Side-chain swaps in an antibody designed against NifZ

The starting design is an antibody Fv modelled against the nitrogen fixation protein NifZ from Clostridium. All structures and outcomes here come from computation, with the effect of each swap judged from a predicted complex and never measured.

Target sequence: MKFNKNDRVKVIKDITNSYDDVLGETGTIKAISCTDNKNYVYFIDCDNNVGGWSNNQLNIKDGHGISCLEEEIELIK

Starting design: VH: QVQLVQSGAEVKKPGASVKVSCKGSGYISKNSIFHWVRQAPGQRLEWIGEIDREYGFTMYNQKFKGRVTLTVDISASTAYMELSSLRSEDTAVYYCARSDLLQHEFDIWGQGTLVTVSS VL: DVVMTQSPLSLPVTPGEPASISCRSSQSLLHENGSNYLNWYLQKPGQSPQLLIYGASNRASGVPDRFSGSGSGTDFTLKISRVEAEDVGVYYCMQTRHRPFTFGQGTKVEIK

A model of the two together, with the target as the first chain:
Amino acid sequence: MKFNKNDRVKVIKDITNSYDDVLGETGTIKAISCTDNKNYVYFIDCDNNVGGWSNNQLNIKDGHGISCLEEEIELIK
Amino acid sequence: QVQLVQSGAEVKKPGASVKVSCKGSGYISKNSIFHWVRQAPGQRLEWIGEIDREYGFTMYNQKFKGRVTLTVDISASTAYMELSSLRSEDTAVYYCARSDLLQHEFDIWGQGTLVTVSS
Amino acid sequence: DVVMTQSPLSLPVTPGEPASISCRSSQSLLHENGSNYLNWYLQKPGQSPQLLIYGASNRASGVPDRFSGSGSGTDFTLKISRVEAEDVGVYYCMQTRHRPFTFGQGTKVEIK
């Protein structure tokens, strides 16, 4: 698991069709899912509205939520 | 073997609400997405929205936003769709379906729930 | 919204003959990852839809190899190499590249 909750990240690759035009978007990791073996999916609260998901309990505003694989994101400081 | 079993047919009057359940049996992956799709007589299949199994993240077709609410009960492996302010045009068979978070293939469908809206 | 257009809308066939169904989208379904986000479904009479093809060309588990999908971008084709009586029903394409996800009108395949 490369990343932790509250890490600041940038989308650097678009490997999956999770969301349109998110390359270069920045945000904060709010939740992490471990699927199947050791594949991690990171739920990110993007700084901008990107037409993504919403989640009231995680305080992710409408359109700000996306899901990314580890190889799709990198840490920013 | 994964199956999706939906609640039974409903007859409603205009202005009412309906809540359709979709219970999964067998193993359902944590990163599954439940989708809702309807098929009105003589109309195309219409995607209503989606909700992720693990965290309840929602996304709605704008056509239904404001009238539809999707929820999930993880402990019961059951997804729900509630549609309010019903009109005769909402008469349709409502399906739930499952996809992978990434593929959106809709590989498993429920049997459908007929909702009839009439005076 | 992405508009999906199928042709023909009605396709009477004789068992053993090939069948071909076209699906066109108003926007490209090709992702820069090289995949096309186009699925095909069959809805047999009285049943819910069932997945045949995902990603334009990948057969779903348990789908006979007489079904094949092809195409890229905006133009897609489902082929049935030899139609069997059990293949009757309505075939739908669906795009999952752009939300909201949208379906074609359907193509009714029936025995003539």

Numbering runs sequentially along each chain. The heavy-chain CDR-H2 loop lies across a largely hydrophobic patch around target F43 and W53, with CDR-H3 alongside. The light chain meets a polar target loop that includes D14, N17 and D20. Each variant is built on, and compared with, the best design so far, called the parent sequence.

1. What happens when heavy-chain D52N and E54Q turn two CDR-H2 acids into amides? Result: computed binding goes down. Position 52 trades target W53 for F43, and Q54 keeps the hydrogen bond to target S33. Nearby, heavy-chain T58 loses a hydrogen bond to target S54, which may contribute, though neither swap can be blamed alone. Both are dropped.

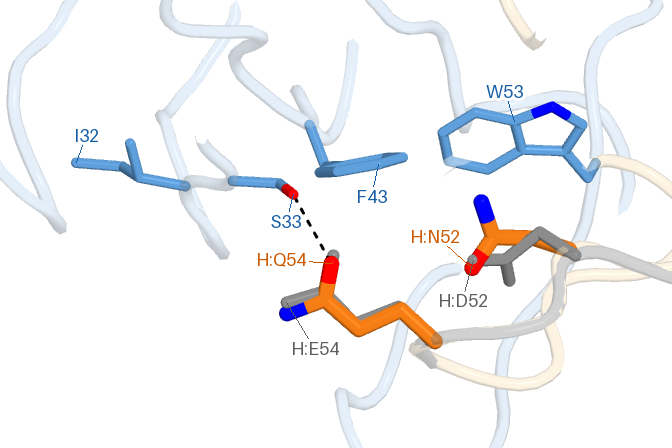
Heavy-chain D52N and E54Q near target S33, F43 and W53, with old side chains gray, new ones orange and target residues blue. In every panel, a dashed line is a polar contact in that particular model; some don't hold up in repeat predictions, and the text doesn't count them.

2. Does the smaller side chain of heavy-chain L102V, in CDR-H3, make a difference? Result: predicted affinity holds about level. Leucine rests against target L69, whereas valine rests against target T16. One contact appears to stand in for the other, and the parent sequence stays.

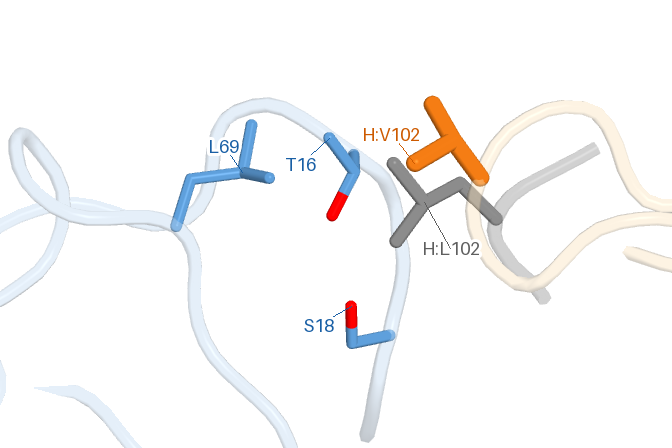
Heavy-chain L102V with target T16, S18 and L69.

3. What about a long, charged side chain there, heavy-chain L102R? Result: the prediction is again essentially unchanged. Arginine keeps contact with target L69, hydrogen bonds to T16 and S67, and forms a salt bridge with E72, while heavy-chain D52 loses its packing against target W53. The cost of desolvating and ordering an arginine may cancel its new bonds. Leucine remains.

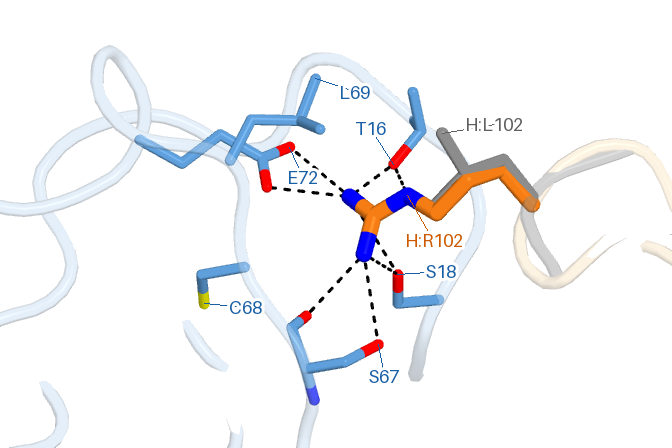
Heavy-chain L102R among target T16, S67, L69 and E72.

4. How does heavy-chain Y55F fare together with light-chain S35K? Result: the variant comes out ahead in the prediction and becomes the parent sequence. Removing the hydroxyl costs a hydrogen bond to the backbone of target I32, but the CDR-H2 ring now lies against I32 and S33 as well as A31 and F43. Light-chain position 35, in CDR-L1, has no lasting target contact with either side chain. A better-seated ring is the likelier explanation, although the swaps are not separated.

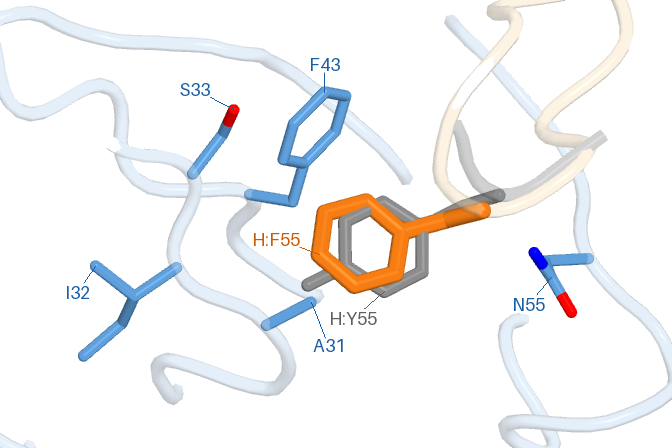
Heavy-chain Y55F beside target A31, I32, S33 and F43.

5. Can the neighboring glycine take a side chain, as in heavy-chain G56I? Result: the modelled interface deteriorates, so glycine stays. Glycine grazes target N55, and isoleucine only brushes S54 and N55. Heavy-chain Y27 gains a hydrogen bond to target D36, but heavy-chain T58 loses one to target S54. A branched residue may strain a loop shape that glycine adopts easily.

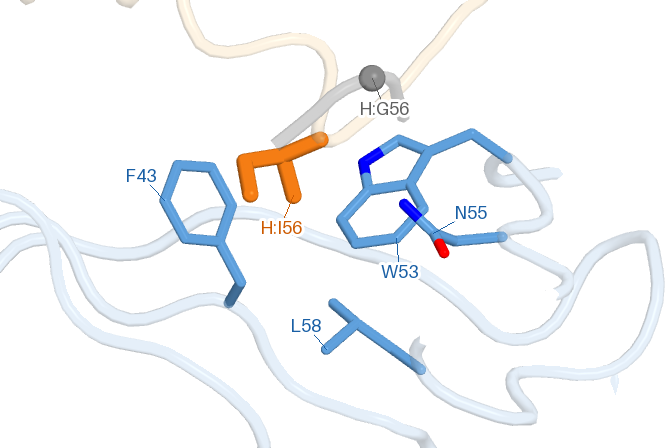
Heavy-chain G56I near target F43, W53, N55 and L58.

6. What follows from heavy-chain F57M in CDR-H2 with heavy-chain L101N in CDR-H3? Result: predicted affinity falls, and the pair is set aside. F57 nestles among target F43, W53, N55, L58 and I60, and methionine no longer reaches L58. Asparagine only skims target V41 and F43, which leucine covers. The salt bridge from heavy-chain K65 to target D62 also goes. Either swap could matter, since both thin the hydrophobic contact.

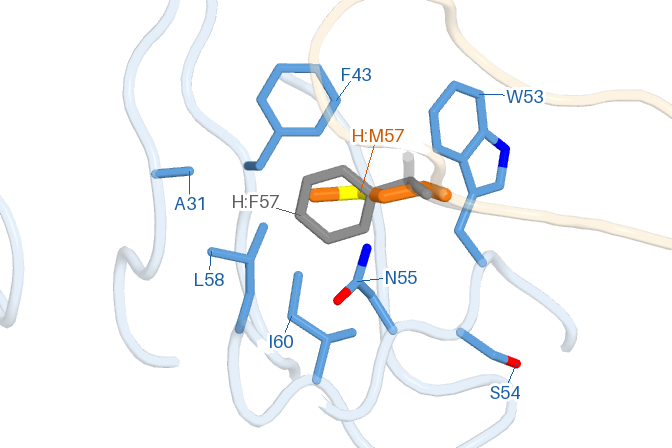
Heavy-chain F57M among target F43, W53, N55, L58 and I60.

7. How does heavy-chain E50I, in CDR-H2, affect the design? Result: computed binding goes up, and I50 joins the parent sequence. Both side chains touch target W53, and in this setting a nonpolar one is plausibly a better neighbor for the indole ring. Changes elsewhere are mixed: heavy-chain Y27 gains a hydrogen bond to target D36, while the losses include the bond from light-chain H98 to target D20.

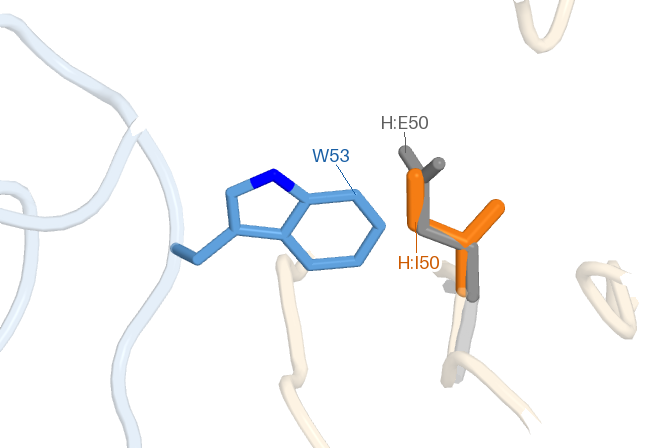
Heavy-chain E50I next to target W53.

8. What do heavy-chain D52Y and E54T do together? Result: they are expected to hurt and are not kept. Tyrosine leans on target F43 and W53, which aspartate hardly reaches, but the short threonine gives up the hydrogen bond from E54 to target S33. That loss may outweigh the added packing, or tyrosine may be too bulky here.

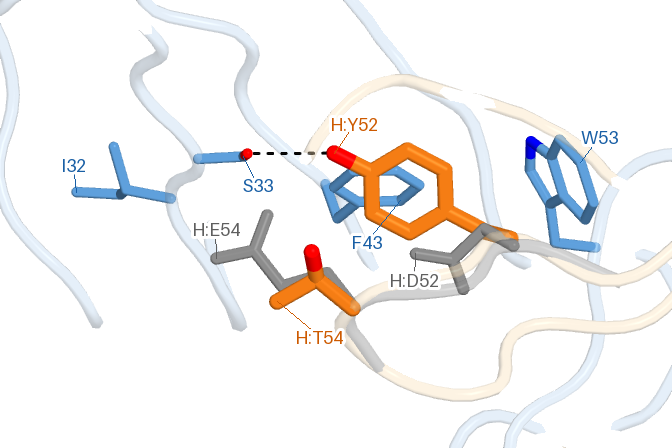
Heavy-chain D52Y and E54T with target I32, S33, F43 and W53.

9. What if heavy-chain F55S puts a small polar residue in place of the ring? Result: predicted affinity falls sharply. Phenylalanine covers target A31, I32 and F43, and with serine the antibody cannot be placed on the target with confidence. Because this swap comes alone, it suggests that the interface depends on bulk at this position. F55 stays.

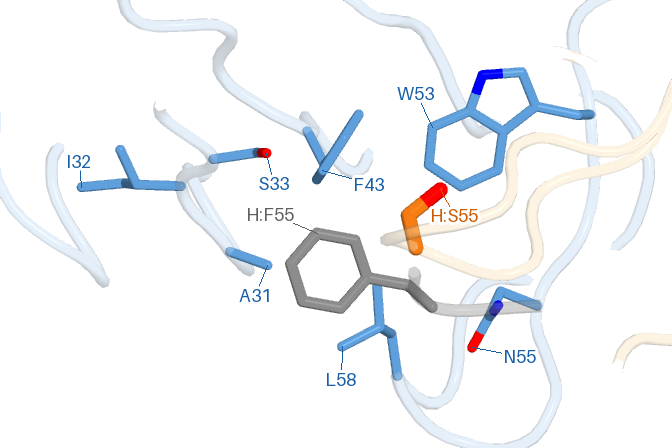
Heavy-chain F55S with target A31, I32, F43 and N55.

10. How do two leucines in CDR-H2, heavy-chain F55L and M59L, compare with the parent sequence? Result: the variant comes out far behind in the prediction and is discarded. L55 still meets target F43 but loses A31 and I32, while L59 keeps target G52 and W53 but loses Y19. Heavy-chain I33 also parts from target W53. Reach and shape seem to matter as well as hydrophobicity.

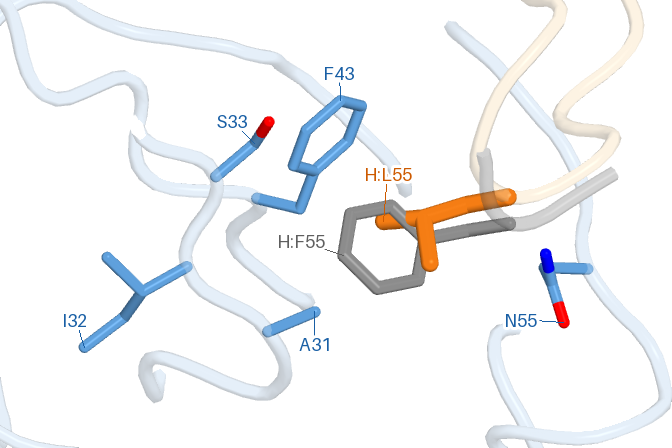
Heavy-chain F55L beside target A31, I32, F43 and N55.

11. Where does heavy-chain F55M lead when combined with heavy-chain H104Y? Result: computed binding goes down steeply, and neither swap is kept. Methionine retains target A31 and F43 but not I32. In CDR-H3, histidine hydrogen bonds to the backbone of target T16 and N17, whereas tyrosine makes only glancing contact with that loop. The cause could be the missing flat ring at 55, the missing bonds, or both.

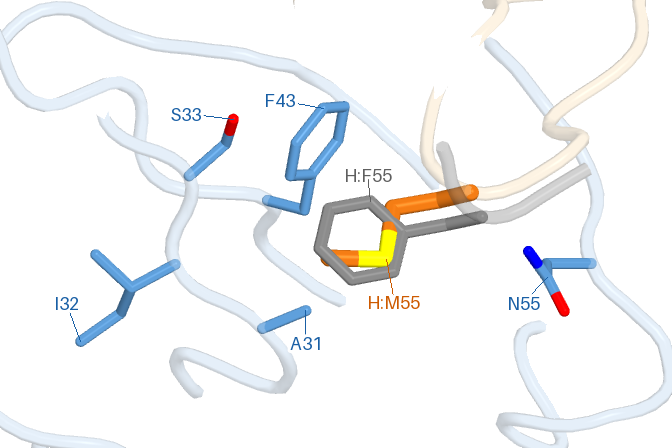
Heavy-chain F55M near target A31, I32, S33 and F43.

12. What is the effect of heavy-chain F57Y with light-chain R97L? Result: the modelled interface deteriorates badly, leaving the parent sequence in place. No reliable arrangement of the complex emerges, so only the old contacts offer clues. Tyrosine would bring a hydroxyl into the mostly nonpolar site around target F43, L58 and I60. In CDR-L3, leucine cannot reproduce arginine's side-chain hydrogen bond to target N17 or its salt bridge with D20.

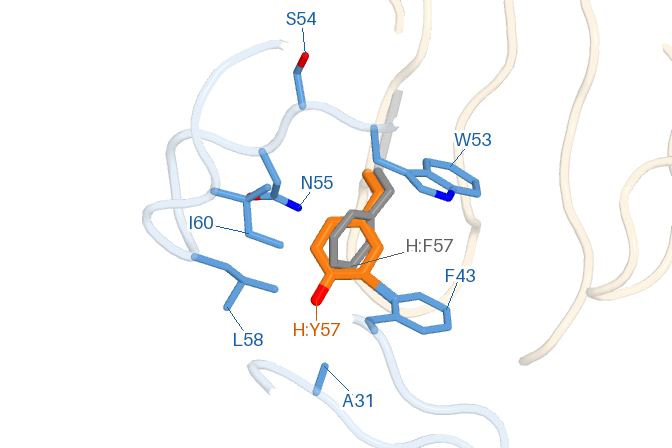
Heavy-chain F57Y with target F43, W53, L58 and I60.

13. How does heavy-chain D52L do on its own? Result: predicted affinity rises, and L52 is carried forward. Leucine settles against target F43 and W53, where aspartate makes only faint contact. Replacing a charge with hydrocarbon beside these rings probably explains the gain. Heavy-chain L101 also picks up target F43, though some hydrogen bonds lapse, including that from heavy-chain T58 to target S54.

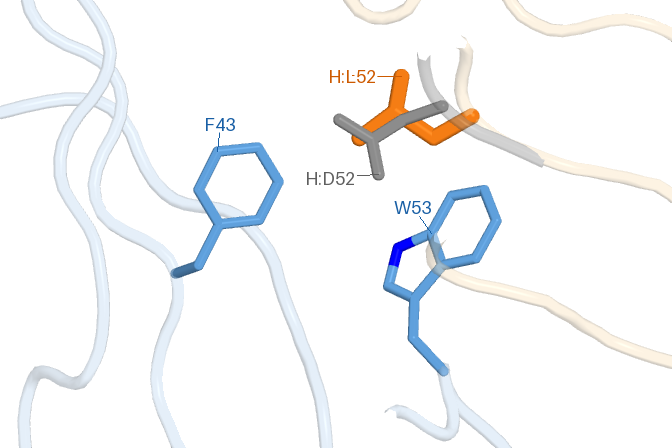
Heavy-chain D52L beside target F43 and W53.

14. What comes of heavy-chain K30P in CDR-H1 plus heavy-chain M59R? Result: the pair is expected to hurt a great deal and is dropped. Proline loses lysine's hydrogen bond to the backbone of target C34. Arginine keeps target Y19 and G52 and bonds to the backbone of G51, but gives up methionine's contact with W53. A stiffened loop and a charge beside the aromatic patch are both possible causes.

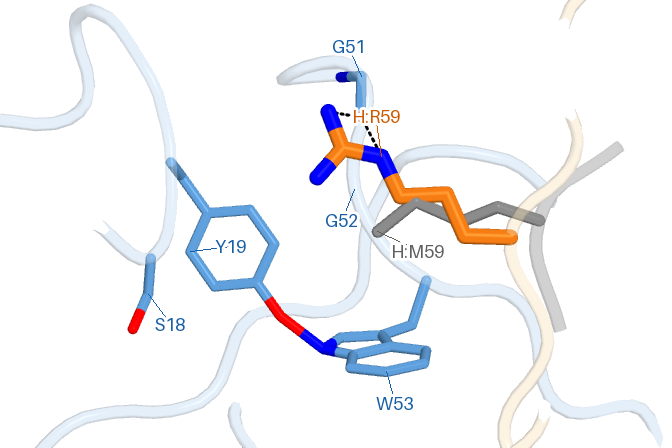
Heavy-chain M59R among target Y19, G51, G52 and W53.

15. What happens when heavy-chain I50E restores the glutamate while light-chain F101W enlarges a CDR-L3 ring? Result: the modelled interface improves, and both swaps enter the parent sequence. The direct contacts do not explain this: E50 only grazes target W53, which isoleucine lies against, and W101 loses phenylalanine's contact with target Y19. The effect may be indirect, as hydrogen bonds return from heavy-chain T58 to target S54 and from the light-chain R97 backbone to target N17. Since isoleucine is favored alone in variant 7, glutamate cannot be assumed to supply the gain.

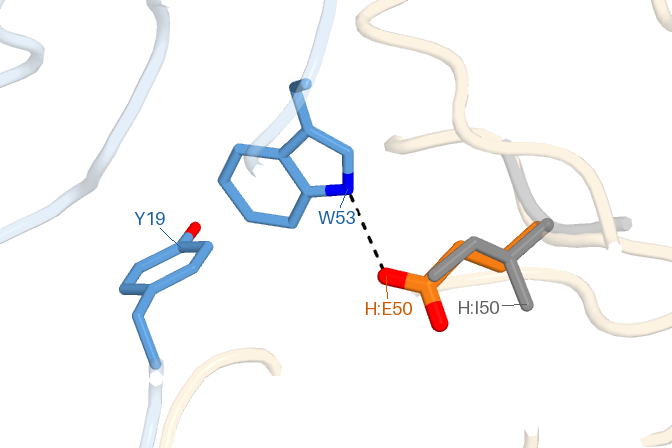
Heavy-chain I50E with target Y19 and W53.

16. Does lengthening a CDR-L1 amide with light-chain N33Q matter? Result: computed binding stays about the same. Asparagine hydrogen bonds to the backbone of target I15, while glutamine simply rests against that residue. The trade appears even, and N33 is retained.

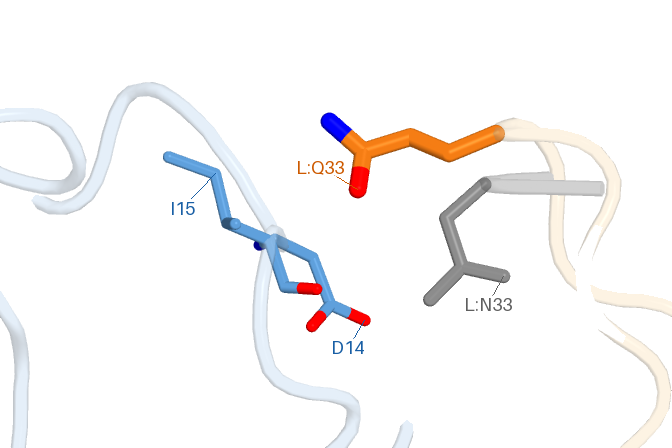
Light-chain N33Q near target D14 and I15.

The best design overall is variant 15, which comes out far ahead of the start in the prediction and has a confidently modelled interface. It differs from the start by heavy-chain D52L and Y55F and light-chain S35K and F101W.

Final design: VH: QVQLVQSGAEVKKPGASVKVSCKGSGYISKNSIFHWVRQAPGQRLEWIGEILREFGFTMYNQKFKGRVTLTVDISASTAYMELSSLRSEDTAVYYCARSDLLQHEFDIWGQGTLVTVSS VL: DVVMTQSPLSLPVTPGEPASISCRSSQSLLHENGKNYLNWYLQKPGQSPQLLIYGASNRASGVPDRFSGSGSGTDFTLKISRVEAEDVGVYYCMQTRHRPWTFGQGTKVEIK

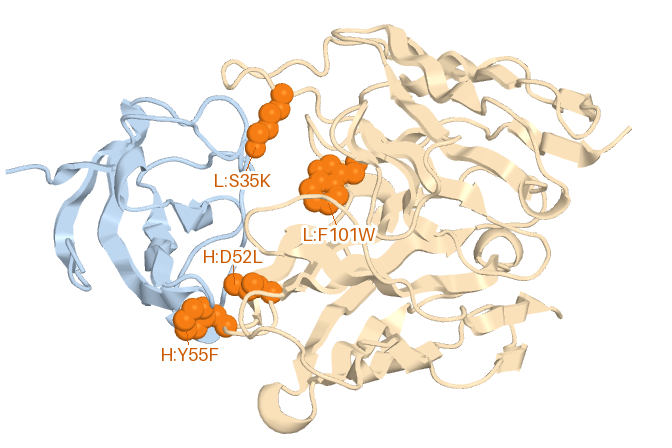
The whole final complex, with the target pale blue, the binder pale orange and side chains that differ from the start as orange spheres.

Against this target, the predictions favor close-fitting nonpolar cover over F43, W53 and their neighbors. On the heavy chain, that means leucine at 52 and phenylalanine at 55 and 57, supported by I33, M59 and L101, with glycine kept at 56. Single swaps back the choices at 52, 55 and 56, while the case for the others rests on contacts or paired swaps.

Around that core, the models favor matched polar partners: heavy-chain E54 for target S33, heavy-chain T58 for target S54, and heavy-chain K65 for target D62. The target loop from D14 to D20 is met by heavy-chain H104 and light-chain H31, R97 and H98. Heavy-chain 102 and light-chain 33 tolerate the swaps tried, and the preference at heavy-chain 50 may depend on its surroundings.

The clearest things to avoid, by these predictions, are serine at heavy-chain 55 and isoleucine at heavy-chain 56. Every variant lacking a ring at heavy-chain 55 falls far behind, and paired swaps that disturb heavy-chain E54, F57, M59, L101 or H104, or light-chain R97, also lower predicted affinity. Adding polar bonds at the edge, as arginine does at heavy-chain 102, need not bring any computed gain.